Scientist: The target is a bacterial protein annotated as a twin-arginine translocation pathway signal. Its sequence is: MRTNETIRRFFLSRRKFLAASAQLALGLLLSSPLDALSTPTDPHMLSFVHTHTGEQLEITYIPGRYPQTAKSQLKTFLRDYRTGDTHVIDPALMEILSRIQRISGSNGVYEVISGYRSPSTNAYLQRRSPKVAKDSLHMQGMAIDIRLTDVRTKELRDIARQLRSGGVGYYAKSDFLHLDTGHFRCW

The starting binder is a nanobody: EVQLVESGGGVVQPGGSLRLSCAASGSTLSFISQAWYRQAPGKQRELVALILSTGATISADSVKGRFTISRVNAKDTVYLQMNSLRPEDTALYYCYMRGSRGGGTDLYWGQGTLVTVSS

Computed backbone of the complex, before any changes:
């Protein structure tokens, strides 16, 4: 229900811009409602700041296109900050982040708490917290822990759950959301 | 109730400096991050500078080397030192804070302070 309202507001915002342009040109060229909904194929600037390294990254995300430049930048940015180890990052993570940000209407920055975790880092964290999984998807480059600067994490959680695109873990006290590309599950 | 009070905006010539300040009043917050955003006419609100609870700072590329975010721990006050101002820095500047009041984390925005850079 909340996803439908957010999508309708997105539609109305896009239609207002298109309607204004069409009023000045030819209204006969208006695209179908499905074409208006498909506007998420437009390029999306994703901005990141890493909470541990202080590093910043901006990438232009285009659904269905994942340029080698963006892959290389993300691999370096999402490396295990404790060890320096890099890993291939599942491109589906960026699709999830792009969709969540569009639906939320955010103009903010993703604060990244954790990306790739090497086996040694994961073992270290597991010894300090029973909540850290032995076979964490962070070790496969398939998970990211984030918050979004201008969206409450609880709202971000609700949007992510509606997408059903992977695991969604909500950590209220630490104020972050775990997202992964595994099977859909929530905690 | 937490209120963010901004000050320091005004009119300044190109090349000049301003210092924006933002104070949180009301309840005590445990801050996760504090920031300045800006919105120029006809543009969307954008992040200018962010300071993390660790003290690490981040600035947008457009202001890097010219703007500095800092905070005074004793007063829950965050500053934006703006040097070498340019006409494209003209905008409404918003203070932002993300923090907890013991019942969960919330987002707090100031009303905005206008900075105009013109001859």
């Amino acid at each position: 229900m909340r996803t439908n309202e957010t999508i309708r507001r997105f539609f109305l915002s896009r239609r207002k811009f298109l309607a204004a342009s069409a009023q000045l040109a030819l209204g006969l060229l208006l695209s179908s409602p499905l074409d208006a909904l498909s506007t998420p194929t437009d390029p999306h600037m994703l901005s990141f700041v890493h909470t541990h390294t202080g590093e910043q990254l901006e990438i232009t995300y285009i659904p269905g296109r994942y340029p080698q430049t963006a892959k290389s930048q993300l691999k370096t940015f999402l490396r295990d900050y404790r060890t320096g180890d890099t890993h291939v990052i599942d491109p589906a993570l960026m699709e999830i982040l792009s969709r969540i940000q569009r639906i939320s209407g955010s103009n903010g920055v993703y604060e990244v708490i954790s990306g790739y975790r090497s086996p040694s880092t994961n073992a270290y964290l597991q010894r300090r917290s029973p909540k850290v999984a032995k076979d964490s998807l962070h070790m496969q480059g398939m998970a990211i822990d984030i918050r979004l600067t201008d969206v409450r994490t609880k709202e971000l959680r609700d949007i992510a759950r509606q997408l059903r695109s992977g695991g969604v873990g909500y950590y209220a006290k630490s104020d972050f959301l775990h997202l992964d590309t595994g099977h859909f599950r929530c905690w | 109730e937490v209120q963010l009070v901004e000050s320091g905006g005004g009119v300044v010539q190109p090349g000049g400096s301003l210092r924006l300040s933002c104070a949180a009043s009301g309840s005590t917050l445990s801050f996760i991050s504090q920031a300045w955003y800006r919105q120029a006419p006809g543009k969307q609100r954008e992040l200018v500078a962010l300071i993390l609870s660790t003290g690490a700072t981040i600035s947008a590329d457009s202001v890097k080397g010219r703007f500095t975010i800092s905070r005074v721990n004793a007063k829950d006050t965050v500053y934006l030192q703006m040097n070498s101002l340019r006409p494209e820095d003209t905008a409404l500047y918003y203070c932002y804070m993300r923090g907890s009041r013991g019942g969960g984390t919330d987002l707090y925005w100031g009303q905005g302070t206008l900075v105009t850079v013109s001859s």

Where does it sit?

Colleague: Against several strands and loops, including the stretch from target Arg147 to Thr153. Numbering is sequential along each chain, with no antibody scheme applied. Every structure and outcome here is computed, and none is measured.

Scientist: In the first trial, is complex formation predicted to be favoured by p.Thr54Ser/p.Leu107Ile?

Colleague: Favoured, so this becomes the parent sequence. In CDR3, Ile107 keeps leucine's packing against target Asp150, Val151 and Arg152 and adds a backbone hydrogen bond to Arg152. In CDR2, serine and threonine alike only graze target Thr51. The added bond may help, but the two changes come together.

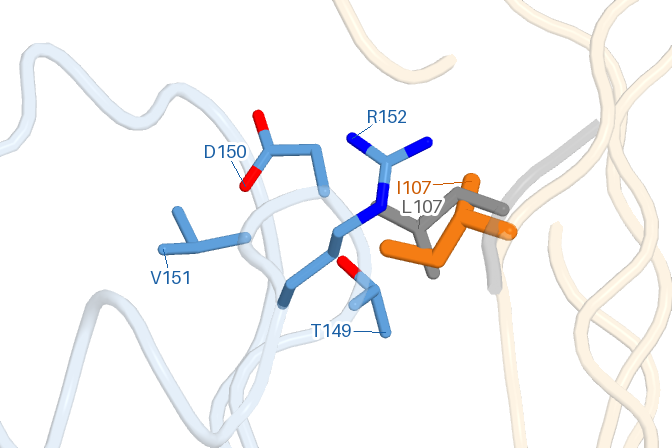
The p.Leu107Ile change beside target Thr149 to Arg152, with the old side chain gray, the new one orange and the target blue. Throughout, dashed lines are the polar contacts of just the one model drawn; only those that persist from model to model count as bonds in the text.

Scientist: Is the p.Leu50Asp/p.Asp106Tyr variant predicted to be the better binder?

Colleague: No, far worse, with no reliable pose. In the parent sequence, CDR2's Leu50 rests against target Thr149, and CDR3's Asp106 forms a salt bridge with target Arg152. Putting a charge at a packing position could be costly, as could removing the arginine's partner.

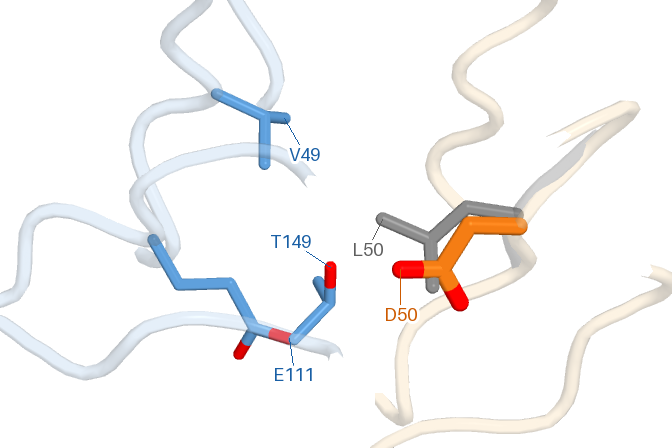
The p.Leu50Asp change with target Val49, Glu111 and Thr149.

Scientist: Does p.Ile32Tyr/p.Ser54Val sacrifice predicted binding strength?

Colleague: Yes, and the binder shifts. Ile32 in CDR1 lies against target Arg147 and Asp175, whereas tyrosine finds no lasting contact. Val54 still just brushes target Thr51. I suspect the ring fits poorly where the smaller isoleucine sits.

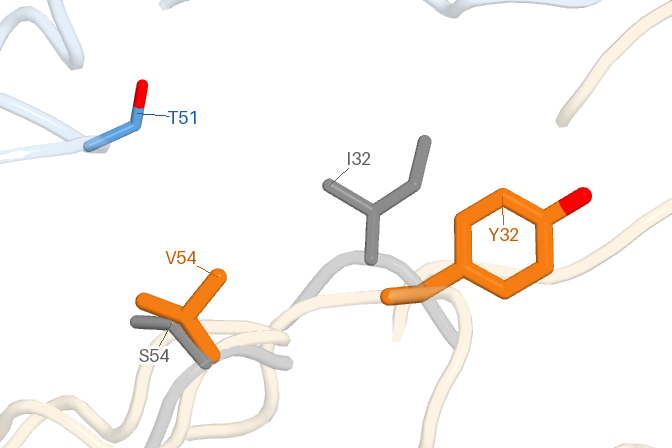
The p.Ile32Tyr/p.Ser54Val changes with target Thr51.

Scientist: Which way does predicted binding move with p.Ser54Tyr/p.Asp106Glu?

Colleague: Downward. Tyr54 does gain packing and hydrogen bonds to the backbone of target Thr51 and His52, and binder Ser59 and Ser100 pick up bonds too. But the pose moves, Glu106 loses the salt bridge to target Arg152, and binder Ile107 and Leu52 lose contacts with target Arg152 and Glu111, respectively. Keeping the charge at 106 does not guarantee keeping its partner.

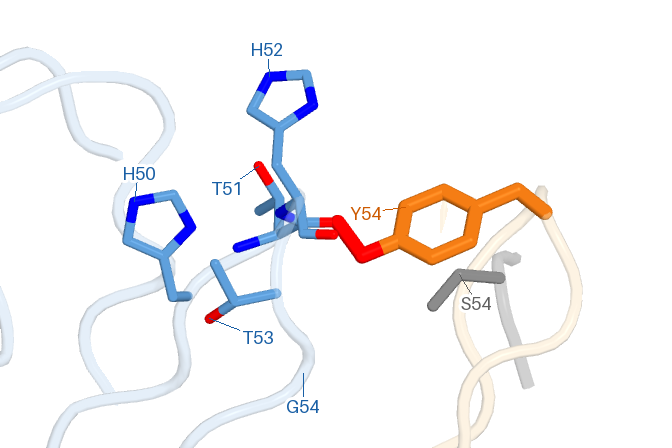
The p.Ser54Tyr change with target His50 to Gly54.

Scientist: Do the predictions favour or disfavour the complex with p.Ile32Leu/p.Arg98Lys?

Colleague: They strongly disfavour it, and no trustworthy arrangement emerges. Arg98 in CDR3 normally hydrogen-bonds to the backbone of target Leu148 and Val151 and to Thr153, and pairs with Asp175, despite the like charge of nearby Arg147. Lysine keeps the charge but lacks arginine's broad, flat array of donors. That may explain it, though leucine could also disturb the fit of Ile32.

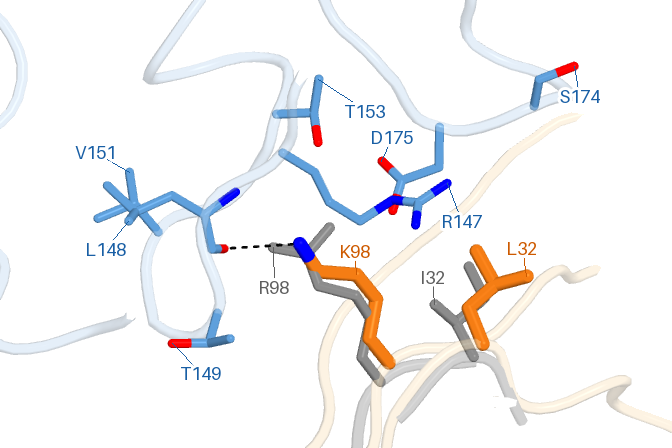
The p.Ile32Leu/p.Arg98Lys changes with target Arg147, Leu148, Val151, Thr153 and Asp175.

Scientist: Should p.Thr28Gly/p.Ala56Gly make a better binder?

Colleague: No, it is predicted worse. Position 28 in CDR1 has no stable target contact either way, and CDR2's Ala56 gives up only a faint touch on target Gly54. The contacts explain little, although glycines might loosen the loops.

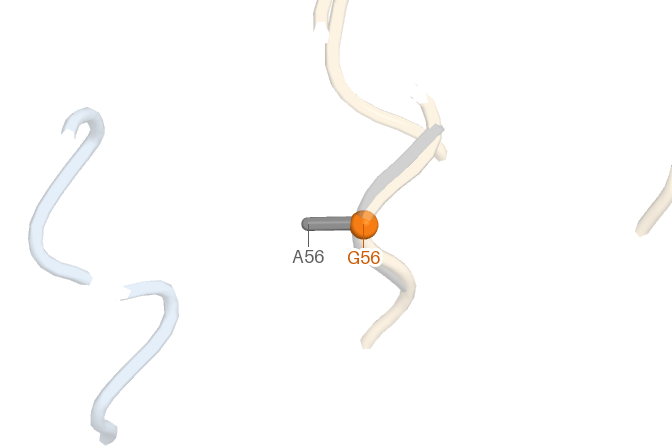
The p.Ala56Gly change, with no target residue near enough to draw.

Scientist: Is predicted strength sacrificed by p.Arg98His/p.Ile107Leu?

Colleague: Yes, heavily, and the binder's placement becomes uncertain. Histidine is shorter than arginine and mostly neutral, so it probably cannot span the bonds from target Leu148 to Asp175. Leu107 already packs against target Asp150 to Arg152 in the starting design, which points to position 98 as the likelier cause.

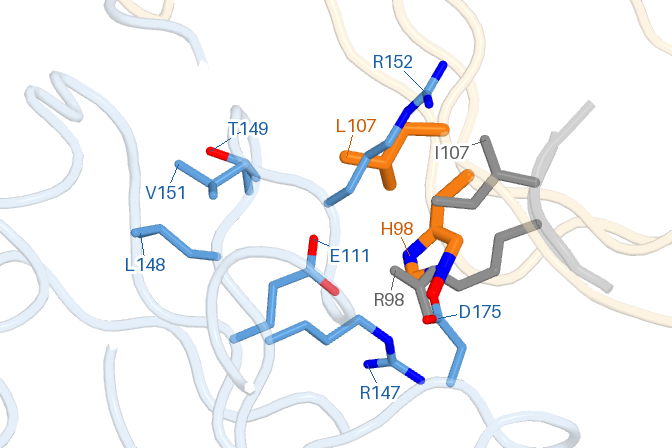
The p.Arg98His/p.Ile107Leu changes with target Arg147, Leu148, Val151, Arg152 and Asp175.

Scientist: In which direction does p.Leu52Gln/p.Asp106Tyr take predicted binding?

Colleague: Steeply down, with no dependable pose. Leu52 in CDR2 sits against target Val49 and Glu111, and polar glutamine may suit the valine poorly. Tyr106 again removes the charge that pairs with target Arg152. Both variants carrying it fare badly, but each has a second change.

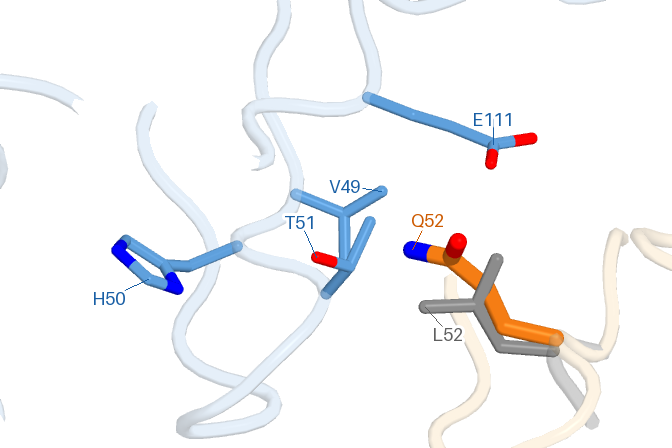
The p.Leu52Gln change with target Val49, His50, Thr51 and Glu111.

Scientist: Is complex formation expected to be favoured by p.Thr57Ala/p.Arg98Lys?

Colleague: Greatly disfavoured, and again the docking is unresolved. Thr57 in CDR2 bonds to target Gln56 through its backbone, which alanine could in principle also do. A second large loss with Lys98 strengthens the inference that arginine's shape matters beyond its charge.

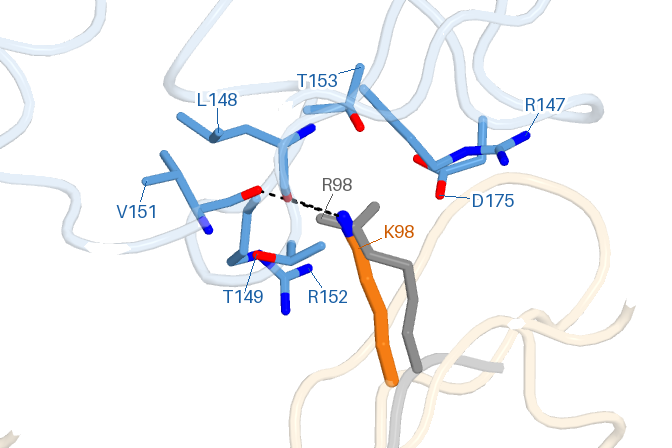
The p.Arg98Lys change with target Arg147, Leu148, Val151, Thr153 and Asp175.

Scientist: Is p.Leu50His/p.Leu52Ile predicted to bind better?

Colleague: No, much worse. Locally it looks reasonable: His50 stays against target Thr149 and adds a hydrogen bond to Glu111, while Ile52 retains leucine's contacts. Yet the binder moves, its Ile32 leaves target Arg147 and Asp175, and its Ser33 loses a bond to Glu111. The local gain seems to cost the wider fit.

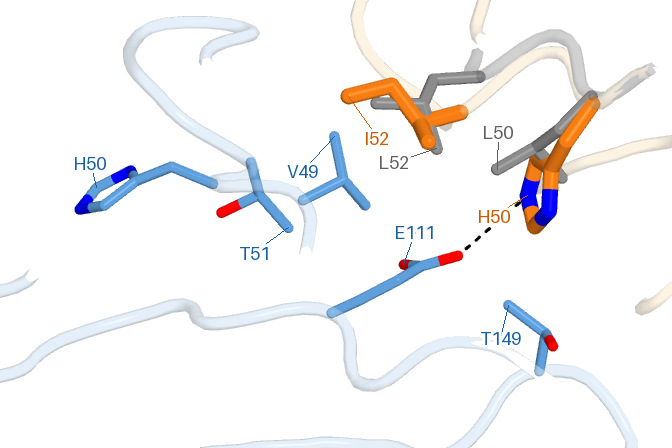
The p.Leu50His/p.Leu52Ile changes with target Val49, Thr51, Glu111 and Thr149.

Scientist: Does p.Leu50Val/p.Leu52Tyr give up predicted strength?

Colleague: Yes. The shorter Val50 loses target Thr149. Tyr52 trades target Val49 for Thr51 and hydrogen-bonds to Glu111, a bond that binder Ser33 loses. As the pose shifts, binder Ile58 gains target Gly54, but framework Tyr37 and Leu47 part from target Thr149 and Val109. The two leucines may seat the framework better.

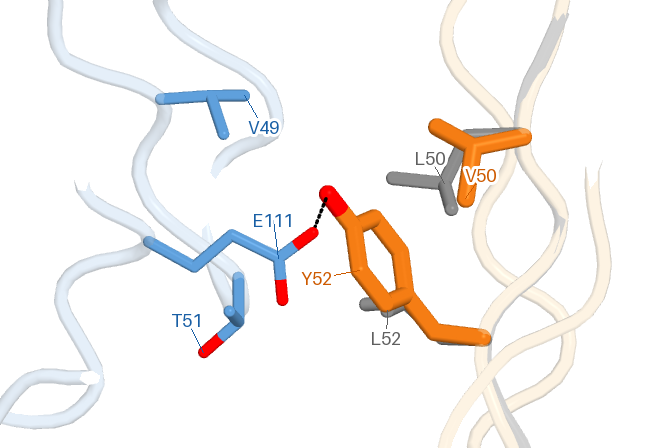
The p.Leu50Val/p.Leu52Tyr changes with target Val49, Thr51 and Glu111.

Scientist: What is the predicted direction for p.Ser54Thr/p.Ile58Tyr?

Colleague: Upward, and this is the new parent sequence. Ile58 in CDR2 touches target Gln56 and Val109. Tyrosine keeps both, extends to Ser47 and Val49, and hydrogen-bonds to target Glu58. Binder Ser59 gains a backbone bond to Gln56, though Ser33 loses its bond to Glu111. With Thr54 still hardly touching target Thr51, the likelier contributor is tyrosine, whose ring and hydroxyl suit this partly polar strand surface.

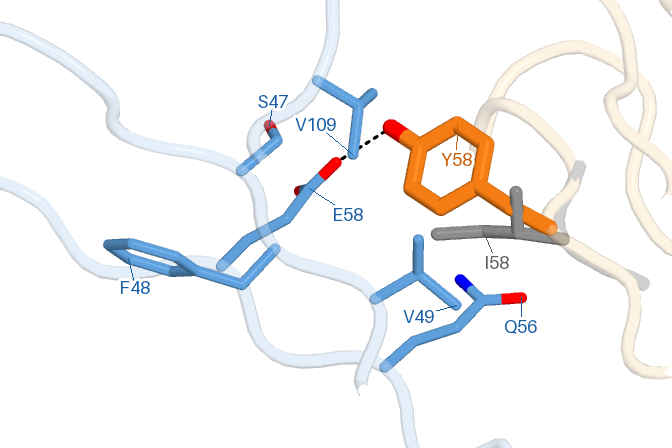
The p.Ile58Tyr change with target Ser47, Val49, Gln56, Glu58 and Val109.

Scientist: Is the modelled complex favoured or disfavoured by p.Ser59Phe/p.Arg98Ser?

Colleague: Sharply disfavoured. Phe59 in CDR2 preserves the backbone bond to target Gln56, but little Ser98 holds none of arginine's contacts. The binder shifts, and extra contacts from its Tyr58 to target Ser47 and Glu58 apparently cannot compensate.

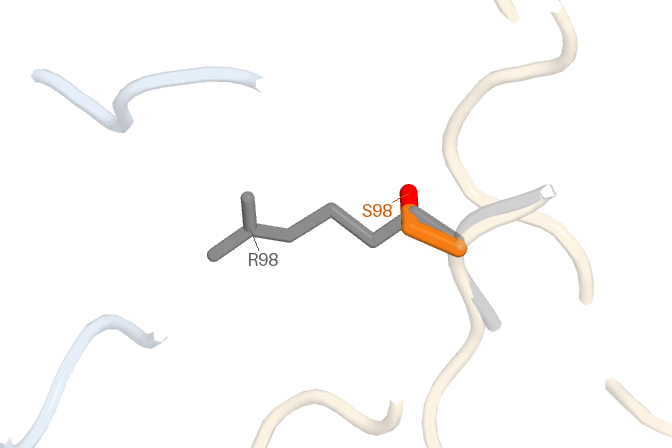
The p.Arg98Ser change, with no target residue close enough to show.

Scientist: Would p.Ser33Thr/p.Ser100Thr be the better binder?

Colleague: No, it is predicted worse. In CDR1, Ser33 only skims target Glu111, while threonine packs against it and forms a hydrogen bond. Position 100 in CDR3 makes no consistent contact with either residue. Binder Leu50 loses target Thr149, and the backbone bond to target Gln56 passes from binder Ser59 to Thr57. These contacts do not clearly account for the decline.

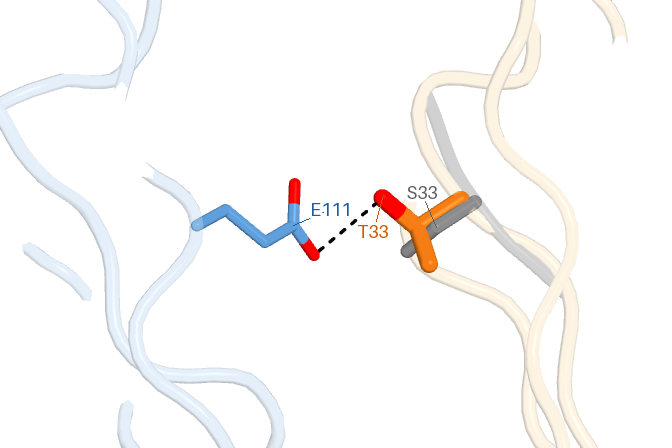
The p.Ser33Thr change with target Glu111.

Scientist: Does p.Ser33Thr/p.Ile107Leu sacrifice predicted strength?

Colleague: No, it improves, and both changes carry forward. Thr33 again engages target Glu111, and Leu107 covers the same target residues as isoleucine. Binder Tyr37 and Tyr96 gain contacts with target Asp150, and binder Tyr58 bonds to target Ser47, although Leu50 again loses Thr149. Since Thr33 appears in both a loss and a gain, its partner change seems to matter.

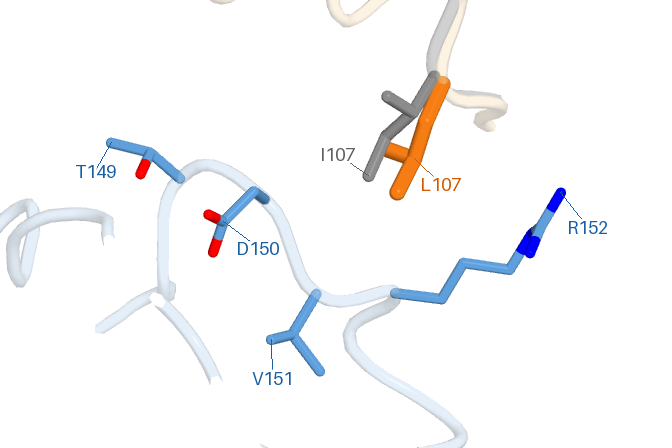
The p.Ile107Leu change with target Thr149 to Arg152.

Scientist: Which design is best overall?

Colleague: That last one: EVQLVESGGGVVQPGGSLRLSCAASGSTLSFITQAWYRQAPGKQRELVALILSTGATYSADSVKGRFTISRVNAKDTVYLQMNSLRPEDTALYYCYMRGSRGGGTDLYWGQGTLVTVSS

It is predicted to bind far better than the start, with a confidently modelled interface. Positions 54 and 107 are back to their original residues, so the net difference is p.Ser33Thr/p.Ile58Tyr.

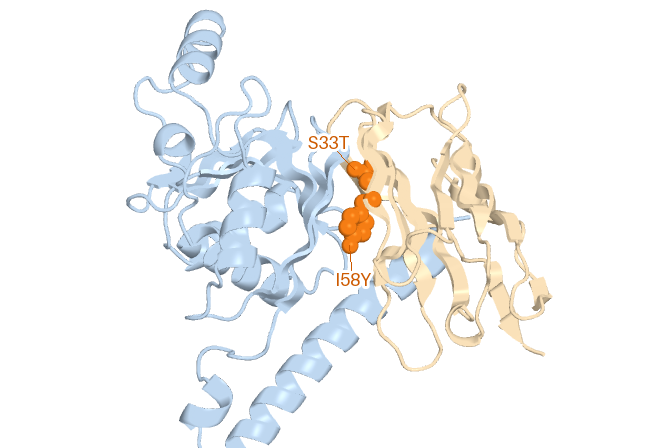
The whole final complex, with the target pale blue, the binder pale orange and the side chains that differ from the start as orange spheres.

Scientist: So what does this target want from a binder?

Colleague: The predictions favour Arg98 reaching the backbone of target Leu148, Thr149 and Val151, along with Thr153 and Asp175. Beside it, they favour Asp106 pairing with target Arg152, leucine or isoleucine at 107, and Ile32 against target Arg147 and Asp175. Framework Tyr37 and CDR3's Tyr96 hold target Thr149 and Asp150.

On the strands, they favour Tyr58 for broad packing and hydrogen bonds, leucines at 50 and 52, a small hydroxyl residue at 54 and, in the final context, Thr33 against target Glu111.

They argue against replacing Arg98 or Asp106, even with the same charge, against polar or bulky residues at 50 and 52, and against glycines at 28 and 56. All of this is inferred from paired changes, in which a new hydrogen bond often accompanies worse predicted binding when the rest of the binder shifts.